Binder Variants Against a Nucleotidyl Transferase Domain: Worked Problems

Target, polymerase nucleotidyl transferase domain-containing protein (possibly one domain of it): MSDLPDVEKLERFLKRLLERRGEELEFVVLFGSMARGDWSLWSDYDLLIGLRGEDGKRLIDRMAEFSSEANIEVFPYSRSEWRRMFEELHPLLLEAFEHGIVLWDMGEFSEMRKVFRMWRTSGRVVPWKSGWKIKEV
Starting binder, an 88-residue minibinder: MDTIRPLDPDLDVVLTIIKYASPSPEDDIEYGEYIVEANGDVSPSQLKGAEVEVELDGEVRRYRIKLAMRQVINGRLFEYVAIKLIKQ

A model of the two together, with the target as the first chain:
């Protein structure tokens, strides 16, 4: 991770986020090109953020609240939202499980990732051409 | 029929919106997540960052694709896209 472009900016962002809002957070996970290792110098950091509970806000309003840097993109979901993403095999969450670098986790992300790995072993989800093959009934 | 059309003339595809894919209970004009089907060959790397026109319920607005990922469901190819409204 220390070889990523401008990583000190990400580290300062994460520190401030946890200081100001850490009691609201369940997990923070780096995903996307930076996590996969196929980034360019112009790539953004993509952060999946899971809230511990509900705040009654629209996703776009949370994005505005959490974002303070132009090259750090945030995807902040409430507890009910990321649980639904898990139940429905949401591609952003699958990407985070497969390639994500966990920056902070109270435990829920790790538990979901264990289940995801069982899905990978059973063939329910399989990586394919910058995406996923999903077996459904 | 709701569609996403890239503005780049070299990206000659139409993405038909198949379903709303956000975990949020309602669509938001400013940000949306969708499963789409393309009428041509396109990759997630071509889609990410692309400026597009999106027709939803007869209204056409300009968006940028923030994320794109392939999904193959029961042998049929789809794309997941996340789009953010371009405000003037």
């Amino acid at each position: 991770m220390s070889d990523l472009p401008d990583v000190e900016k990400l580290e300062r962002f994460l520190k401030r986020l946890l200081e100001r809002r850490g009691e609201e957070l369940e997990f923070v996970v780096l995903f996307g090109s930076m996590a996969r290792g196929d980034w360019s110098l112009w790539s953004d950091y993509d952060l999946l953020i899971g809230l511990r509970g509900e705040d009654g806000k629209r996703l776009i309003d949370r994005m505005a609240e959490f974002s303070s840097e132009a090259n750090i993109e945030v995807f902040p979901y409430s507890r009910s939202e990321w649980r639904r993403m898990f139940e429905e095999l949401h591609p952003l969450l699958l990407e985070a499980f497969e390639h994500g670098i966990v920056l902070w986790d109270m435990g829920e992300f790790s538990e979901m990732r264990k289940v995801f790995r069982m899905w990978r072993t059973s063939g329910r989800v399989v990586p394919w051409k910058s995406g996923w093959k999903i077996k459904e009934v | 029929m709701d569609t996403i059309r890239p503005l780049d003339p070299d990206l000659d595809v139409v993405l038909t919106i198949i379903k709303y894919a956000s975990p949020s209970p309602e669509d938001d004009i400013e940000y949306g997540e969708y499963i789409v089907e393309a009428n041509g060959d396109v990759s997630p790397s071509q889609l990410k960052g692309a400026e597009v026109e999106v027709e939803l319920d007869g209204e056409v607005r300009r968006y940028r694709i923030k994320l794109a990922m392939r999904q193959v469901i029961n042998g049929r190819l789809f794309e997941y896209v996340a789009i953010k409204l371009i405000k003037q």

The structures and binding outcomes here are all computed, not measured, so experiments could show something different. The target's site combines a greasy helical surface (Leu59, Ile60, Met63, Pro91, Leu92), charged residues (Asp46, Arg58, Glu73, Glu81, Arg84, Glu95) and an edge strand, Trp132 to Ile134. The starting binder pairs its strand 5 with that edge. Its Tyr31 covers the Leu59 patch, its Met69 covers the Pro91 patch, and its loop residues 21 to 30 reach His90, Glu81 and Arg58. Each variant is compared with the template, the best design so far; a variant predicted to bind better becomes the new template.

1. Q: Is the binding of the binder to the target predicted to be lower or higher after Ser24Lys + Lys66Arg?
A: Lower, by a large predicted margin; the template stays. In the binder's loop, Ser24 hydrogen-bonds to the target's Glu81, and Lys24 makes no lasting contact. On strand 5, Arg66 keeps the salt bridge to the target's Glu73, as expected for an equal charge. The contacts don't explain so large a drop, and the two swaps are not separated.

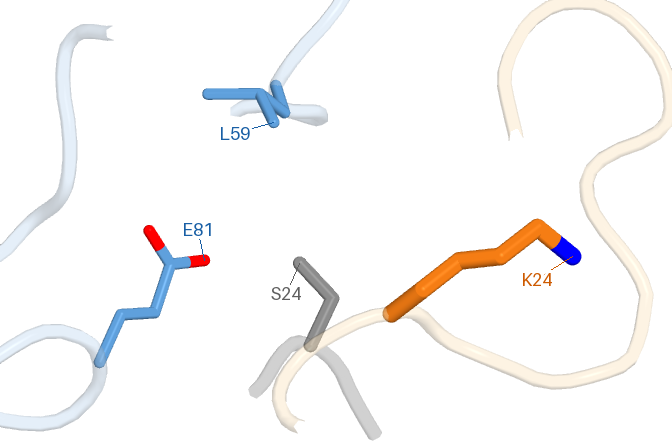
Ser24Lys, with the old side chain in gray, the new one in orange, and the target's Leu59 and Glu81 in blue. Here and below, any dashes link polar atoms that lie close in one sampled model; the discussion ignores those that don't recur across predictions.

2. Q: Would Glu33Thr + Ile73Tyr be a predicted gain or loss for binding to the target?
A: A large predicted loss; the template stays. On strand 3, Glu33 hydrogen-bonds to the target's Tyr77 and His90, and Thr33 reaches neither. On strand 5, Tyr73 still lies against the target's Glu136 and adds Ile134. Losing the polar contacts of Glu33 may outweigh that addition, though the pair cannot show which swap is responsible.

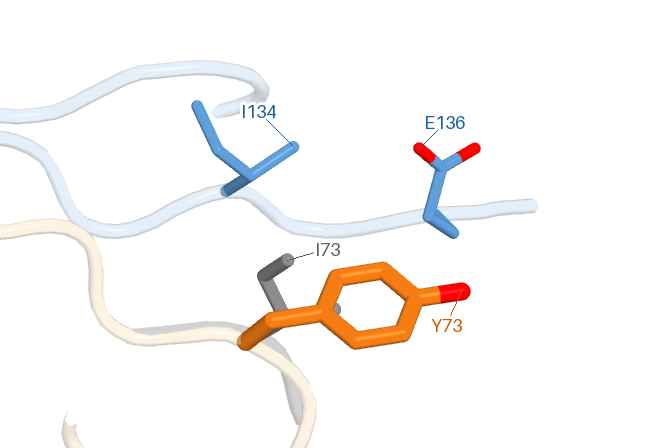
Ile73Tyr beside the target's Ile134 and Glu136.

3. Q: Give me a call on Ala21Glu: keep, cut, or indifferent?
A: Indifferent; predicted binding is about flat, and the template stays. Ala21, in a loop, hydrogen-bonds to the target's His90 through its backbone. Glu21 loses that bond, but its longer side chain rests against His90 and Pro91. The new contact probably makes up for the lost one.

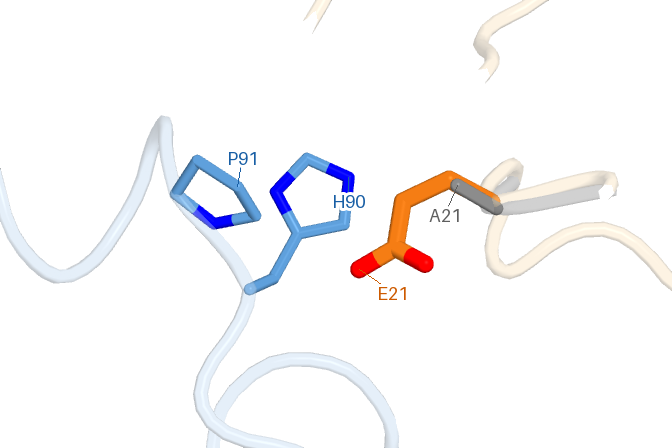
Ala21Glu beside the target's His90 and Pro91.

4. Q: What's the likely effect of Ala21Ser?
A: Likely a loss in binding, by prediction; the template stays. The backbone hydrogen bond to the target's His90 disappears here too, and Ser21 only grazes that residue. A small side chain probably offers too little surface to repay the loss.

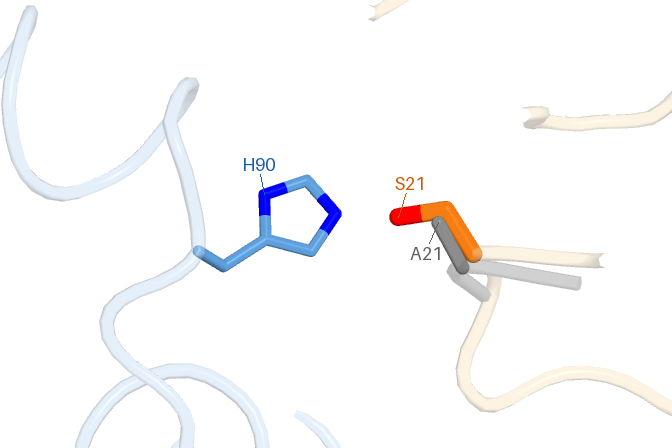
Ala21Ser beside the target's His90.

5. Q: Will Pro23Ala + Tyr31Asp let the binder engage the target more strongly?
A: No, far less strongly, by prediction; the template stays. In the template, loop residue Pro23 lies against the target's Tyr77, Glu81, Arg84 and Met85, while Tyr31 on strand 3 covers Leu59, Ile60 and Met63. Neither new residue is placed reliably by the model. Giving up a large aromatic for a small charged group on a greasy patch is a plausible cause, but the swaps come together.

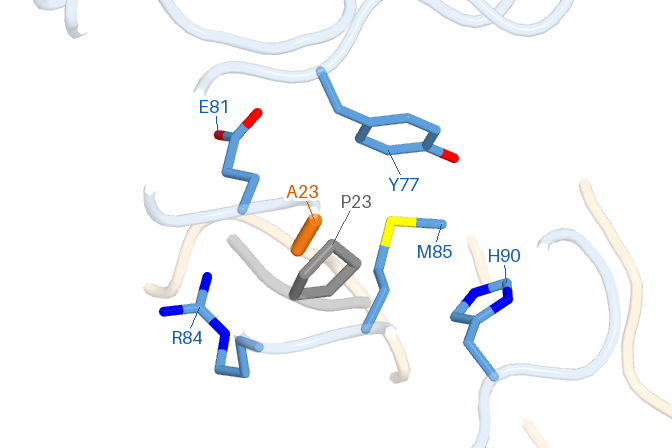
Pro23Ala, with the target's Tyr77, Glu81, Arg84, Met85 and His90.

6. Q: Is the predicted binding of the binder to the target lower or higher after Tyr31Lys?
A: Lower, by a large predicted margin; the template stays. Lys31 still touches the target's Ile60 and Met63 but gives up Leu59. Elsewhere, the binder's Glu30 loses its salt bridge to the target's Arg58. A charged side chain probably suits this nonpolar patch less well than an aromatic ring.

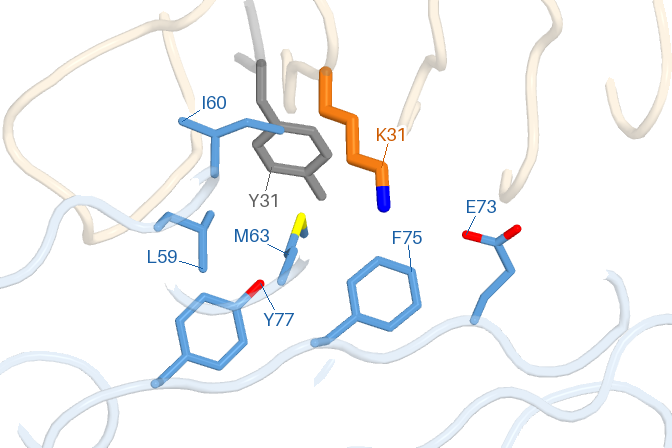
Tyr31Lys, with the target's Leu59, Ile60, Met63, Glu73, Phe75 and Tyr77.

7. Q: Would Ser24Asp + Met69Arg be a predicted gain or loss for binding to the target?
A: A predicted loss; the template stays. Asp24 replaces a hydrogen bond to the target's Glu81 with a like charge facing it. On strand 5, Arg69 gains a salt bridge to the target's Glu95 and keeps Pro91, but it loses Leu92 and sits near the like-charged Arg36. Repulsion at either position could contribute; the pair leaves the shares unknown.

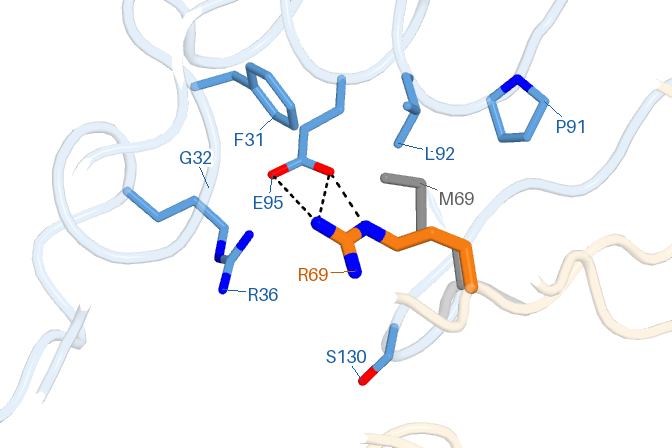
Met69Arg, with the target's Phe31, Gly32, Arg36, Pro91, Leu92, Glu95 and Ser130.

8. Q: Give me a call on Met69Ala: keep, cut, or indifferent?
A: Cut; predicted binding worsens greatly, and the template stays. Met69 lies across the target's Pro91, Leu92 and Glu95, whereas Ala69 makes only slight contact with Pro91 and Ser130. The likely reason is lost nonpolar contact, since alanine is too short to fill the space.

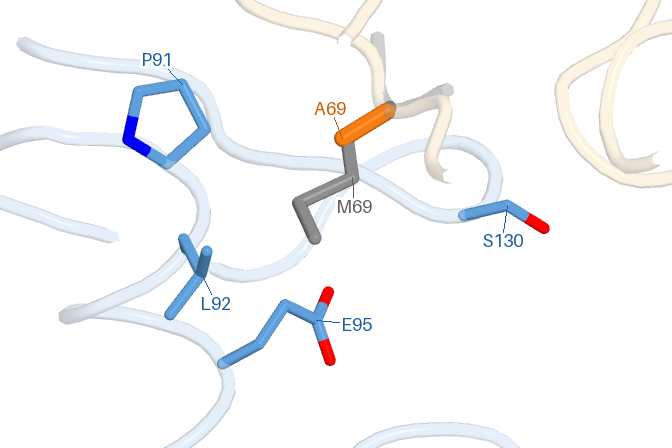
Met69Ala, with the target's Pro91, Leu92, Glu95 and Ser130.

9. Q: What's the likely effect of Pro23Arg + Val72Thr?
A: Likely a large loss in binding, by prediction; the template stays. Arg23 settles against nothing on the target, so the loop contacts of Pro23 vanish. On strand 5, Thr72 keeps its backbone pairing with the target's Trp132 and Ile134 and its contact with Lys133, but loses Trp128. Both swaps give up nonpolar contact, which may be the cause, and neither is tested alone here.

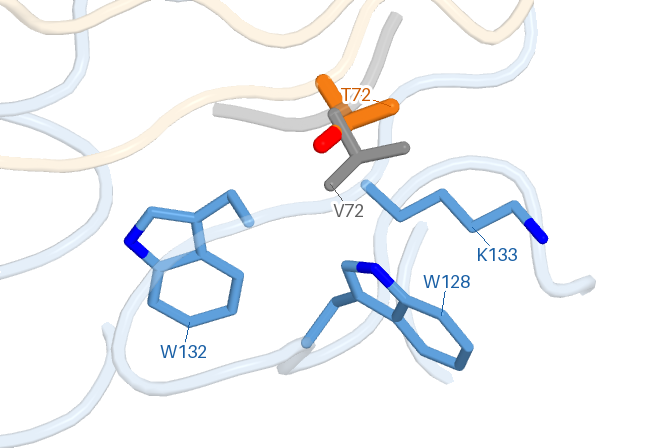
Val72Thr, with the target's Trp128, Trp132 and Lys133.

10. Q: Will Leu67Phe + Asn74Glu let the binder engage the target more strongly?
A: No, about as strongly, by prediction; the template stays. On strand 5, Phe67 keeps the target's Phe75 and Leu92 but releases Phe31. In the loop after it, Glu74 lies against the target's Glu136, a like charge. One nonpolar side chain replacing another probably keeps most of the contact at 67, and any cost or benefit of the separate swaps stays hidden.

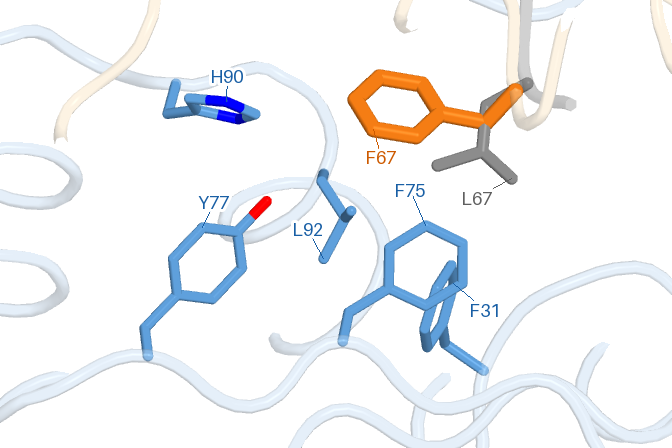
Leu67Phe, with the target's Phe31, Phe75, Tyr77, His90 and Leu92.

11. Q: Is the predicted binding of the binder to the target lower or higher after Gln71Gly?
A: Lower, by prediction; the template stays. Gln71, on strand 5, rests against the target's Pro91. Gly71 has no side chain to do so and comes only marginally near Trp132. The neighboring Arg70 also loses its backbone pairing with the target's Ser130. Missing side-chain contact is the likely reason.

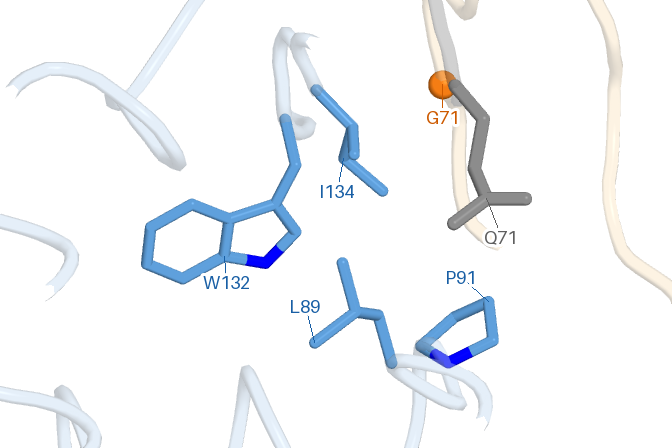
Gln71Gly, with the target's Leu89, Pro91, Trp132 and Ile134.

12. Q: Would Gln71Leu be a predicted gain or loss for binding to the target?
A: A predicted gain; Gln71Leu is carried forward in the new template. Leu71 touches the same target residue as Gln71, Pro91, so the list of contacts alone does not account for the gain. A nonpolar side chain probably suits proline better than a polar one does.

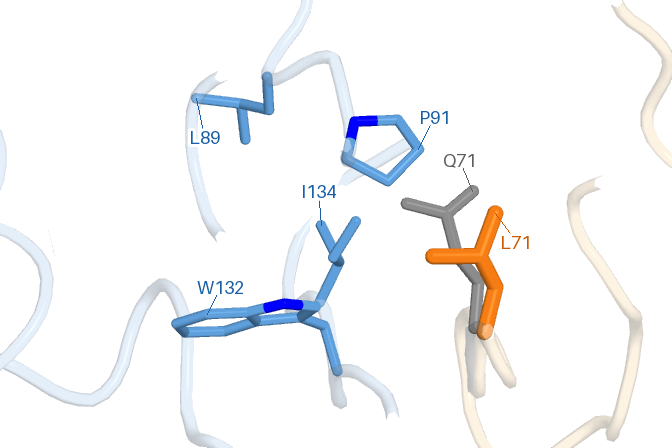
Gln71Leu, with the target's Leu89, Pro91, Trp132 and Ile134.

13. Q: Give me a call on Glu33Ala + Lys66Ala: keep, cut, or indifferent?
A: Cut; predicted binding worsens greatly, and the template, with Leu71, stays. Ala33 cannot replace the hydrogen bonds of Glu33 to the target's Tyr77 and His90, and Ala66 cannot replace the salt bridge of Lys66 to Glu73. Losing both polar links is the likely reason, with their shares unresolved.

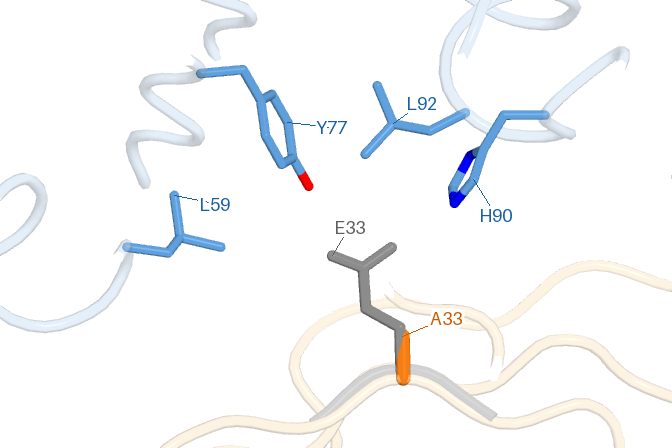
Glu33Ala, with the target's Leu59, Tyr77, His90 and Leu92.

14. Q: What's the likely effect of Glu26Asn + Asp28Glu?
A: Likely no real change, by prediction; the template stays. Both residues sit in a loop near the target's Arg58. Asn26 touches it as lightly as Glu26 does, while Glu28 loses the salt bridge that Asp28 makes. The binder's Glu30 still pairs with Arg58, which may soften the loss.

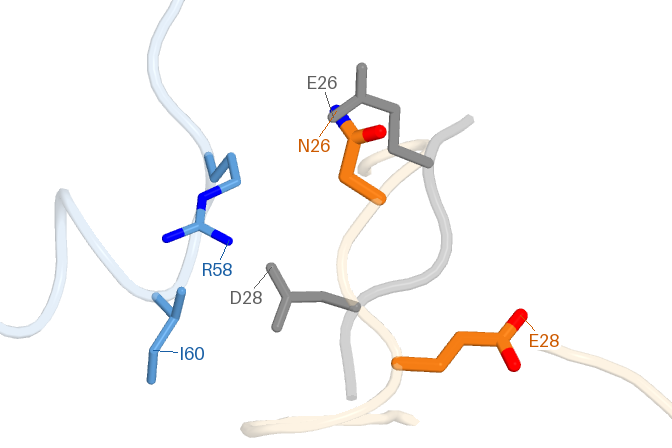
Asp28Glu and Glu26Asn, with the target's Arg58 and Ile60.

15. Q: Will Pro23Phe let the binder engage the target more strongly?
A: No, less strongly, by prediction; the template stays. Phe23 still lies against the target's Tyr77, Glu81, Arg84 and Met85. What goes are two backbone hydrogen bonds, from residue 23 to Arg84 and from Ala21 to His90. Their loss may explain the drop, with the bulkier ring not making up for it.

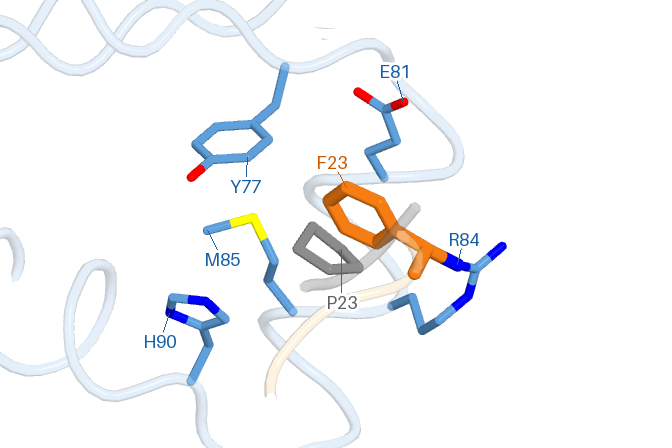
Pro23Phe, with the target's Tyr77, Glu81, Arg84, Met85 and His90.

16. Q: Is the predicted binding of the binder to the target lower or higher after Glu30Phe + Glu33Arg?
A: Lower, by a large predicted margin; the template stays. Phe30, in the loop, keeps the target's Ile60 but cannot form the salt bridge to Arg58. Arg33 keeps a hydrogen bond to Tyr77 and loses the one to His90. Removing two negative charges probably costs polar pairing, though the swaps are not separated.

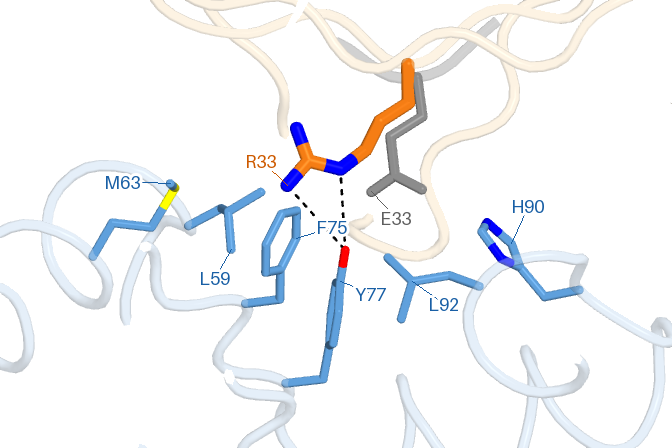
Glu33Arg, with the target's Leu59, Met63, Phe75, Tyr77, His90 and Leu92.

17. Q: Would Ala21Ile + Pro25Asp be a predicted gain or loss for binding to the target?
A: A predicted gain; both swaps join Gln71Leu in the new template. Ile21 gives up the backbone hydrogen bond to the target's His90 but lies against His90 and Pro91. Asp25, in the same loop, forms a salt bridge with Arg84, where Pro25 makes only slight contact. Added nonpolar surface and an opposite charge both fit the gain, which cannot be divided between them.

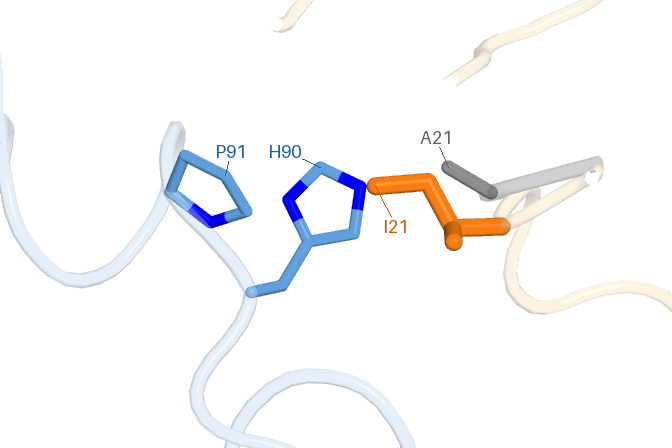
Ala21Ile beside the target's His90 and Pro91.

18. Q: Give me a call on Pro44Thr + Ile73Trp: keep, cut, or indifferent?
A: Cut; predicted binding worsens greatly, and the template stays. Pro44, in a loop, lies against the target's Ser130, and Ile73, on strand 5, against Glu136. The model places neither Thr44 nor Trp73 reliably, so the contacts give no firm reason and neither swap can be singled out.

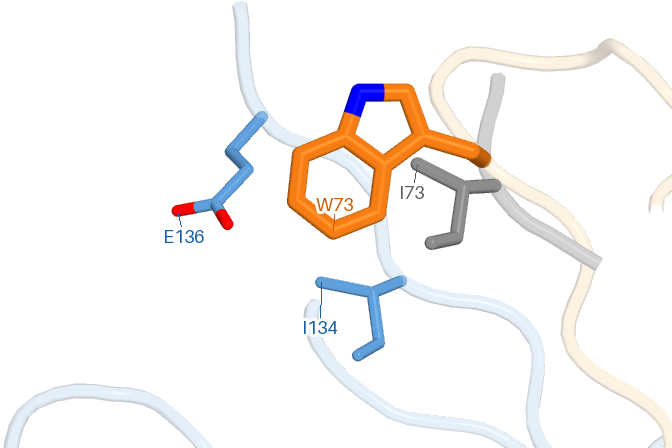
Ile73Trp, with the target's Ile134 and Glu136.

The best design overall is the starting binder with Gln71Leu, Ala21Ile and Pro25Asp, predicted to bind far better than the start.
Best design: MDTIRPLDPDLDVVLTIIKYISPSDEDDIEYGEYIVEANGDVSPSQLKGAEVEVELDGEVRRYRIKLAMRLVINGRLFEYVAIKLIKQ

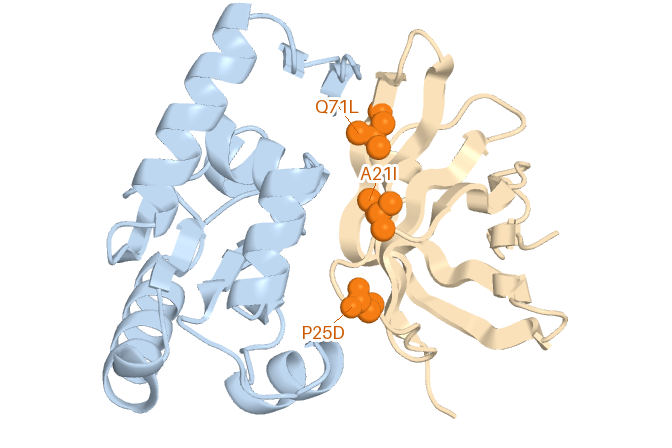
The whole final complex, target in pale blue and binder in pale orange, with the side chains that differ from the start as orange spheres.

What does this target want from a binder? The predictions favor nonpolar side chains around the target's Pro91: methionine at 69 rather than alanine, and leucine at 71 rather than glutamine or glycine. At 21, a side chain long enough to reach His90 and Pro91 does better than serine; isoleucine is in the best design, though its gain is shared with Asp25. Tyrosine at 31 suits the Leu59, Ile60 and Met63 patch, and lysine there is predicted to be costly. Proline at 23 is favored over phenylalanine, while alanine and arginine fail only in company with other swaps.

Charge should answer charge: Asp25 faces Arg84, Glu30 faces Arg58, and Lys66 faces Glu73. The exact acid at 28 seems less critical, since Asp28Glu with Glu26Asn changes little. Glu33 looks worth keeping for Tyr77 and His90, because every variant that replaces it falls far, but always alongside another swap. The same doubt covers Ser24, Pro44, Val72 and Ile73. Things to avoid are short side chains over Pro91, a charge on the Leu59 patch and, more tentatively, an acid at 24 facing Glu81.